A tryptophan on a helix of the crossover junction endodeoxyribonuclease RusA, from Pasteurellaceae, marks the site considered here. From that helix the site extends across strands bearing hydrophobic side chains to loops rich in polar and charged ones.

The target sequence is: MVELILPYPPSVNDYWRWVSKTRRVVCKRGKDYQWATFLATRNKPKFGGQVEIECDVYFPDNRDRDLDNLGKCILDSLVYSKVIVDDSRKYVKKLTFEDKGNQKGGAVIVRIKERLNVN

The starting design, a 75-residue minibinder, is: SNAEEIEESLRIIAQALSSLEELREFVVRKVRNGNGSDDPDDPDLNVEAVVAYVRSLLRLIIHAIRRIIRRLRQQ

Predicted starting complex, target first:
Amino acid sequence: MVELILPYPPSVNDYWRWVSKTRRVVCKRGKDYQWATFLATRNKPKFGGQVEIECDVYFPDNRDRDLDNLGKCILDSLVYSKVIVDDSRKYVKKLTFEDKGNQKGGAVIVRIKERLNVN
Amino acid sequence: SNAEEIEESLRIIAQALSSLEELREFVVRKVRNGNGSDDPDDPDLNVEAVVAYVRSLLRLIIHAIRRIIRRLRQQ
């Protein structure tokens, strides 16, 4: 099992920008987030198989509704840093988010463990 | 329980301090060896990303300390 601390992610709209109807690119905020994830994970084990992921979320303010967008940015950055192979259901078998209240600036504590069930 | 929350807060502090030390080691290497490595797994320093990461770690430490103090006052 691996535990790591990440900054609170940007929103999906701040992480990606659409450049056509079918293609999007990672914005500067998204690239900065990928870089922060690389720092947090550079000395951590990488997972080549199926994983379970738990996130403790410290929200930056009292505004709600970012929880459903958090997973996309967090998982994308973990894939980019090669911590996990991919964020599809083939590889991520459990994803949980727990609201830990507010903290100025926000943060996310991510726990990743290998799932031993293979079929 | 208060004891479990204090232990969790202490673990968070320890992990955040370890992450800061790993960052310090990374920065020291970049100062000594320079940027410009062709290794895609050894990227150049990104000031804004480093600042955001450091802020997250420090604020989490402060939050954990405040939580410990609050629980000790309840004893």

The binder presents two helices and the loop between them. The loop and the start of helix 2 gather around the target's Trp35, while both helices run past the target's Leu39 and Ile5. Each round mutates the best design so far, the incumbent, and is judged against it. All structures, and every gain, loss or lack of change in binding, are computed rather than measured.

The first round makes Y53K in helix 2, where tyrosine rests against the target's Pro7, Leu39 and Ala40. The binder bearing Y53K is predicted to engage the target far less tightly than the starting design does. No reliable bound arrangement emerges, so new contacts cannot be assigned. A flexible, charged lysine is probably a poor substitute for a ring on this nonpolar patch.

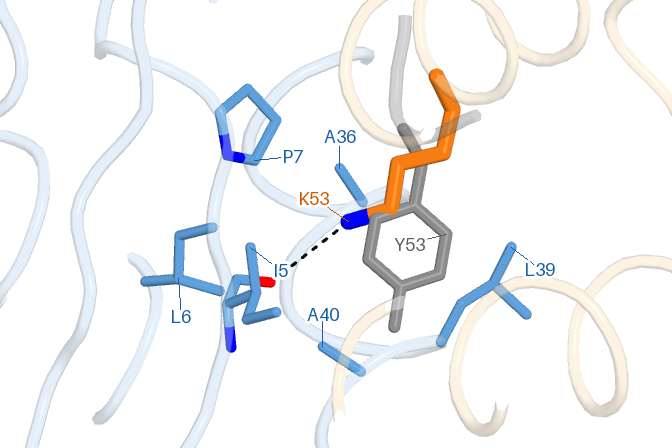
Y53K, with the old side chain in gray, the new one in orange, and target residues including Pro7, Leu39 and Ala40 in blue. Throughout, dashed lines are the polar contacts of just the one model drawn; the text follows the consensus of the predictions, so the two can differ.

A49L enlarges a helix 2 alanine that lies against the target's Asp32 and Trp35. The mutation makes predicted binding stronger and is carried forward. Leucine keeps both partners and plausibly covers more of the indole. Elsewhere, the binder's Tyr53 gains a hydrogen bond to the backbone of target Ile5, while the binder's Glu48 loses both a salt bridge to Lys28 and an unfavorable approach to Asp32, so the benefit may be partly indirect.

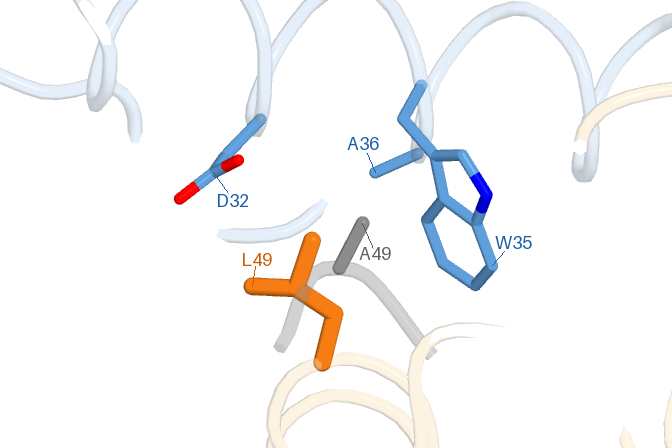
A49L beside the target's Asp32, Trp35 and Ala36.

L23T replaces a helix 1 leucine in contact with the target's Leu39. Computed binding moves sharply upward, and this variant becomes the incumbent. Threonine only grazes Leu39, and no new interaction appears elsewhere, so the contacts do not explain the gain.

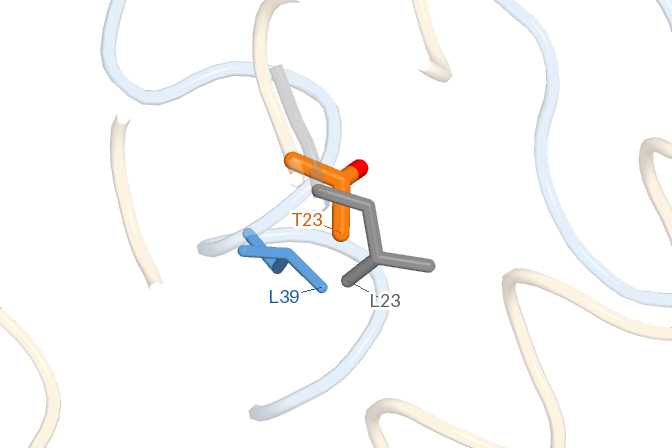
L23T beside the target's Leu39.

Round four tests Y53L, at a tyrosine that now touches the target's Pro7 and Leu39 and bonds to the Ile5 backbone. This binder is expected to hold the target far less tightly than the incumbent does. Leucine retains only Leu39. Taken with the lysine variant, this suggests that the position needs tyrosine's reach and hydrogen bonding as well as hydrophobicity.

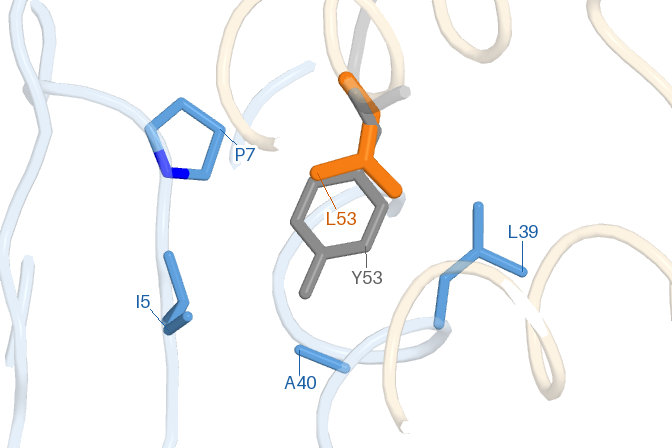
Y53L with the target's Ile5, Pro7, Leu39 and Ala40.

L57Y puts a ring in place of the helix 2 leucine that sits on the target's Ile5. It makes modelled binding much weaker. The new tyrosine still meets Ile5, but the binder's Tyr53 leaves the Ile5 backbone and Leu39 for the target's Asp32, Trp35 and Ala36. The added bulk appears to displace this neighbor, one helical turn away.

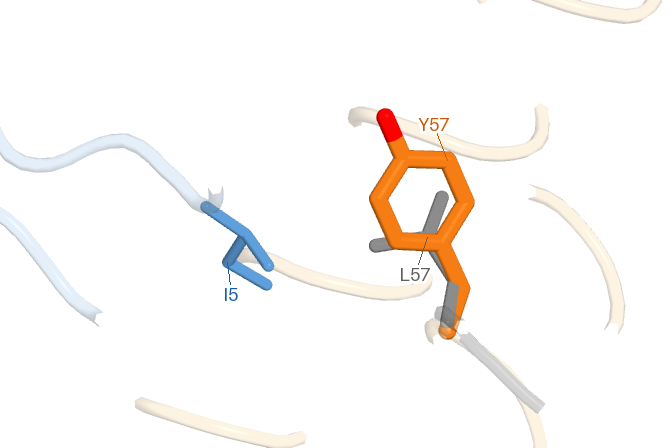
L57Y beside the target's Ile5.

Round six combines F26L and D44F. The helix 1 phenylalanine spans the target's Trp35, Leu39 and Arg42, and the loop aspartate bonds to Trp35 through its backbone. Predicted binding turns steeply downward. The backbone bond survives, whereas the binder's Leu26 reaches only Leu39. Loss of the ring is the likelier cause, although the mutations are not tested separately.

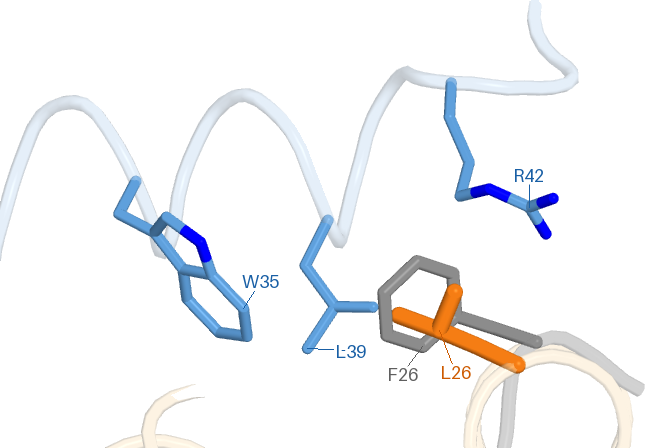
F26L with the target's Trp35, Leu39 and Arg42.

D41Y alters a loop aspartate that only brushes the target's Phe38. The resulting binder is computed to engage about as tightly as the incumbent, which stays in place. Tyrosine leans on the target's Lys82, while the binder's Leu60 loses touch with target Ile109. These changes may offset each other, or both may matter little.

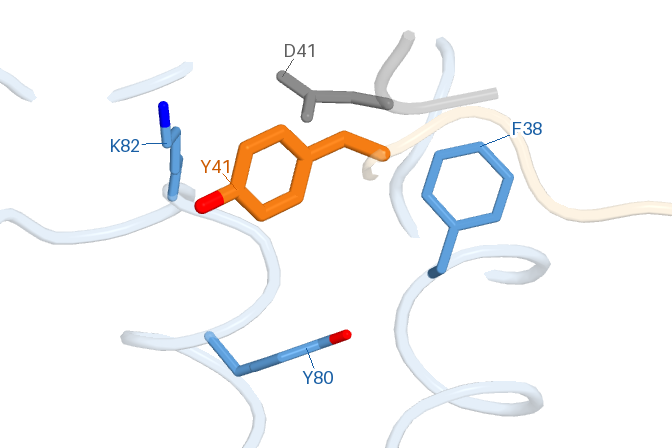
D41Y with the target's Phe38, Tyr80 and Lys82.

A16T changes a helix 1 alanine at the fringe of the target's Ile5. It makes no appreciable difference to predicted binding and is not retained. Threonine's contact is just as marginal, which presumably leaves the interface much as it was.

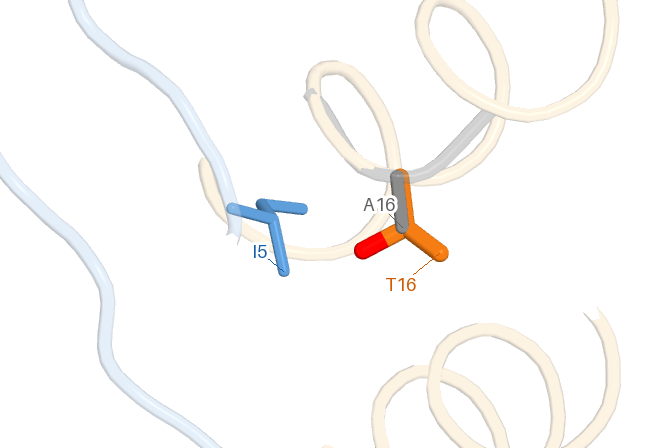
A16T beside the target's Ile5.

Round nine makes Q15L in helix 1, where glutamine lies against the target's Glu3 and Ile5 and hydrogen-bonds to the Glu3 backbone. Modelled affinity rises, and the mutation joins A49L and L23T in the incumbent. Leucine gives up the hydrogen bond but lies along Glu3, Leu4 and Ile5. Nonpolar coverage of this strand seems worth more than a bond that water could also supply.

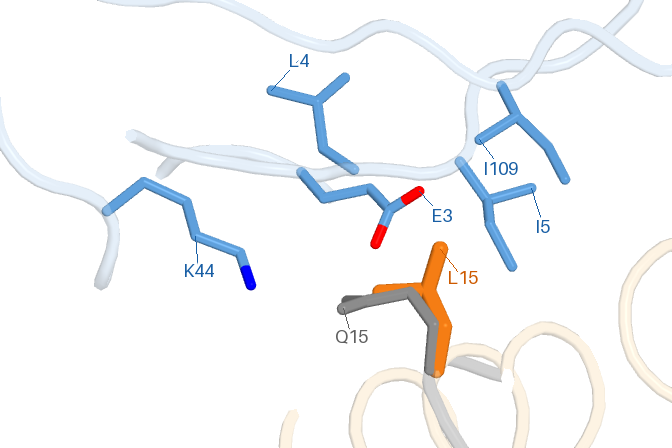
Q15L with target residues including Glu3, Leu4 and Ile5.

A16Y and L57I come together, changing the helix 1 alanine that skims the target's Ile5 and the helix 2 leucine seated on it. The binder bearing both is predicted to engage far less tightly than the incumbent. Its Tyr16 reaches Ile5 and Ile109, but its Ile57 scarcely meets Ile5, and its Glu8 and Ile12 lose the target's Lys100 and Ile109, respectively. Crowding by the ring, a poorer fit of the β-branched isoleucine, or both could be responsible.

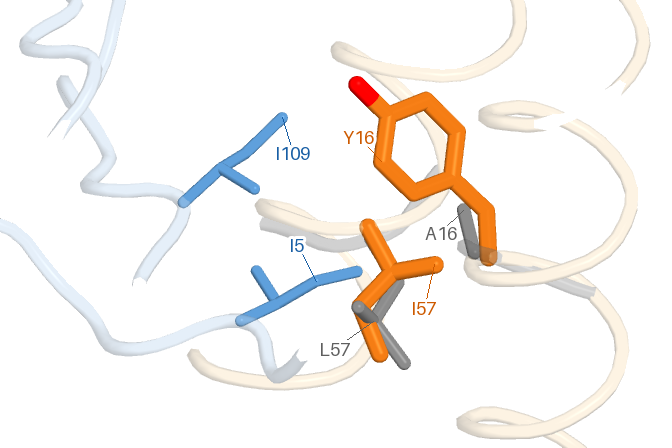
A16Y and L57I with the target's Ile5 and Ile109.

Round eleven pairs E8D with I12W in helix 1. The glutamate forms a salt bridge with the target's Lys100, close to the like-charged Asp56, and the isoleucine contacts the target's Ile109. The pair makes computed binding much weaker. Aspartate finds no stable partner, while tryptophan touches the target's Tyr58 and Ile109. The shorter acid may fail to span the gap, and the indole may be too bulky, but neither effect is isolated.

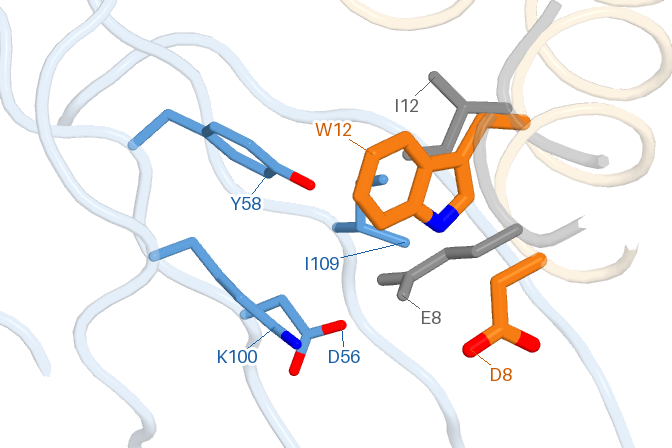
E8D and I12W with the target's Asp56, Tyr58, Lys100 and Ile109.

E22Q and D44R replace a helix 1 glutamate paired with the target's Lys44 and the loop aspartate bonded to the target's Trp35. Predicted binding stays about level, and the incumbent stands. Glutamine trades the salt bridge for glancing contacts around the target's Arg42 and Asn43. Arginine preserves the Trp35 bond, as phenylalanine did, consistent with an interaction made by the main chain.

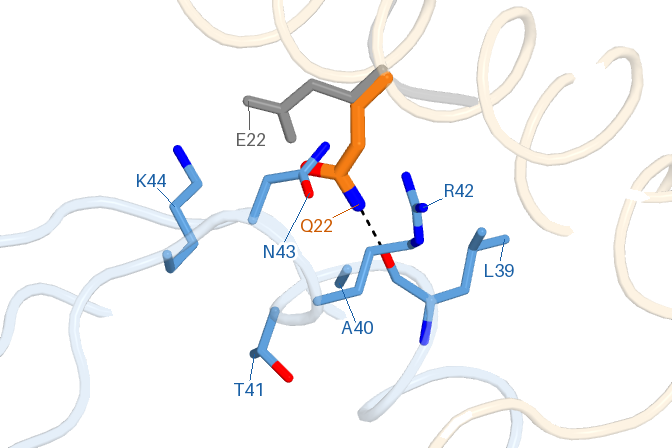
E22Q with target residues including Arg42, Asn43 and Lys44.

S19L substitutes a helix 1 serine that makes only faint contact with the target's Ile5. This binder is expected to engage about as tightly as the incumbent and is set aside. Leucine does settle against the target's Leu4 and Ile5, and the contacts leave unexplained why that brings no benefit.

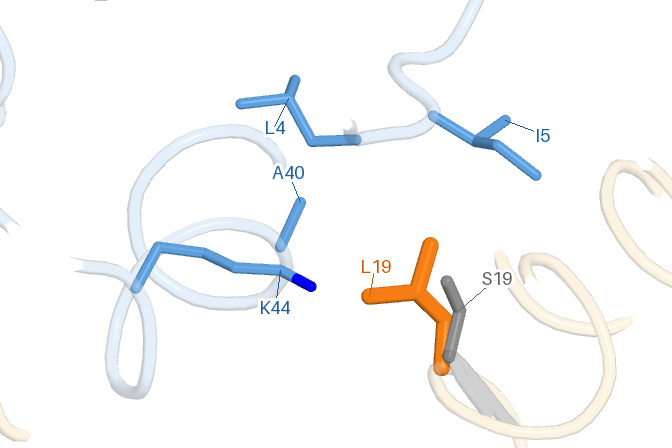
S19L with the target's Leu4, Ile5, Ala40 and Lys44.

Round fourteen applies Y53L to the incumbent that now carries Leu15. Here the tyrosine bonds to the backbone of target Ile5 and contacts Pro7, Leu39 and Ala40. The mutation makes predicted binding weaker, though less severely than before. Leucine hardly reaches Leu39, and a new bond from the binder's Ser56 to the backbone of target Gly106 apparently cannot compensate.

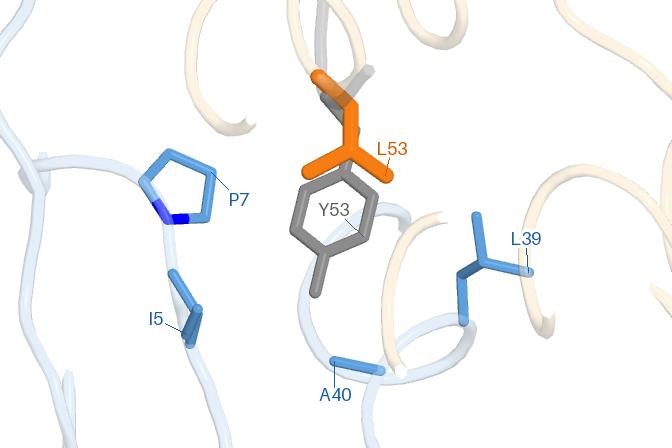
Y53L amid the target's Ile5, Pro7, Leu39 and Ala40.

L15Y exchanges the helix 1 leucine lying along the target's Glu3, Leu4 and Ile5. Computed affinity falls sharply. Tyrosine touches and hydrogen-bonds to Glu3 but abandons Leu4 and Ile5. As with glutamine, a polar bond here seems a poor exchange for a close aliphatic fit, and the ring may also be too large.

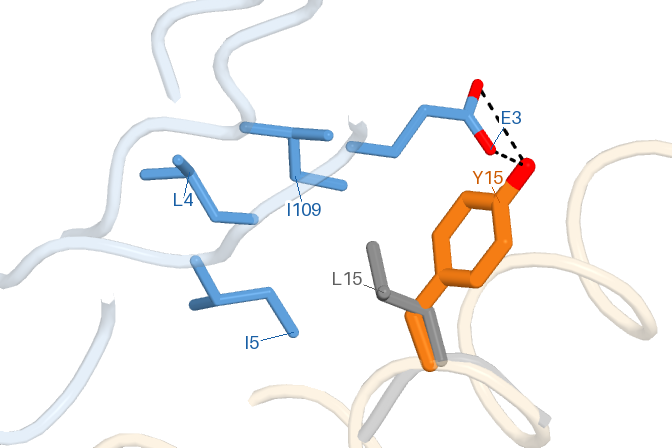
L15Y with the target's Glu3, Leu4, Ile5 and Ile109.

L60H changes a helix 2 leucine that also rests on the target's Ile5. The binder bearing it is modelled as engaging less tightly than the incumbent. Histidine contacts a wider surface, adding the target's Tyr58, Gln103, Ala107 and Ile109. Burying a polar imidazole in largely nonpolar surroundings probably costs more than these contacts return.

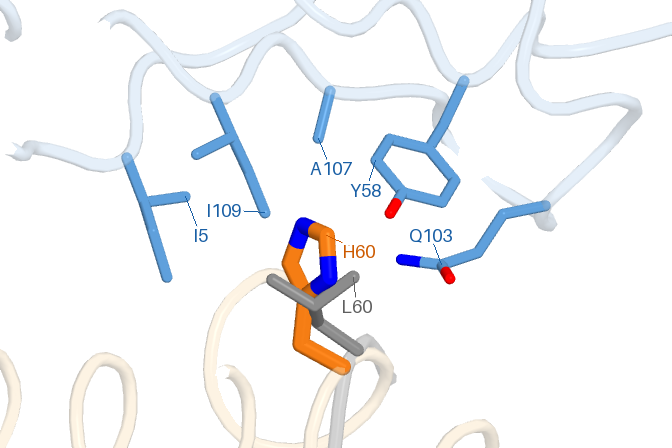
L60H with the target's Ile5, Tyr58, Gln103, Ala107 and Ile109.

R59F removes a helix 2 arginine that lies against the target's Lys104 despite their shared positive charge. It leaves predicted binding essentially unchanged and is not kept. Phenylalanine maintains the contact without the repulsion, and its backbone bonds to the target's Gln103. Solvent may already screen the charges, leaving little to gain.

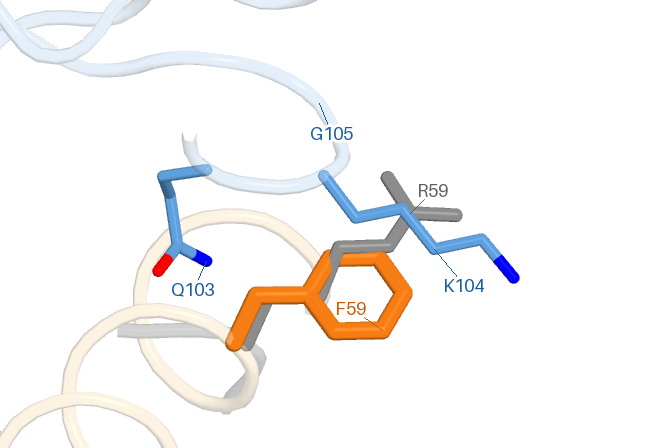
R59F with the target's Gln103, Lys104 and Gly105.

Round eighteen combines E22N, at the helix 1 glutamate paired with the target's Lys44, and D42E, at a loop aspartate just within reach of the target's Phe38. Predicted binding moves upward, and both mutations are kept. The binder's Asn22 hydrogen-bonds to the target's Arg42, Asn43 and Leu39 backbone, its Glu42 lies against Phe38, and its His63 gains a bond to Gln103. The short amide may fit this polar stretch better than glutamine did, but the credit cannot be divided between the mutations.

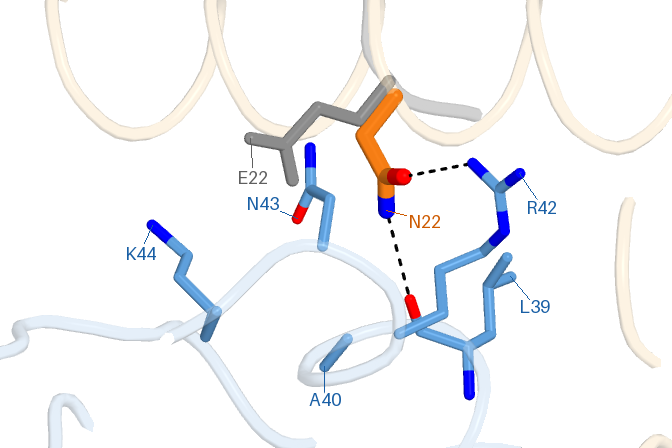
E22N with target residues including Leu39, Arg42, Asn43 and Lys44.

The best design of the series thus carries Q15L, E22N, L23T, D42E and A49L. Its interface is modelled with confidence, and it is predicted to bind far more strongly than the starting design.

Its sequence is: SNAEEIEESLRIIALALSSLENTREFVVRKVRNGNGSDDPDEPDLNVELVVAYVRSLLRLIIHAIRRIIRRLRQQ

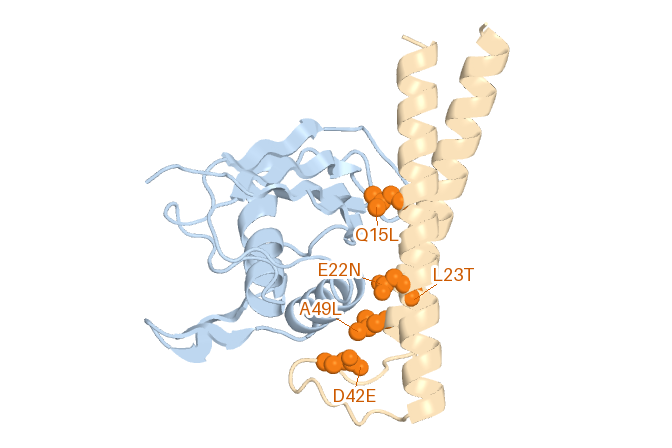
The whole final complex, with the target in pale blue, the binder in pale orange, and side chains that differ from the start as orange spheres.

Against this target, the predictions favor leucines at binder positions 15, 57 and 60 around the target's Ile5, and a tyrosine at 53 that bonds to the Ile5 backbone while covering Pro7 and Leu39. Around the target's Trp35, they favor leucine at 49 and probably phenylalanine at 26, with position 44 contributing through its backbone. Threonine is preferred to leucine at 23, for reasons the contacts do not reveal. The binder's Glu8, Ile12, Asn22 and Glu42 are supported only by paired mutations, while the single changes tried at 16, 19, 41 and 59 matter little. The predictions argue against replacing the binder's Tyr53 and against putting bulky or polar rings in place of the leucines around the target's Ile5, even where a ring touches more of the target.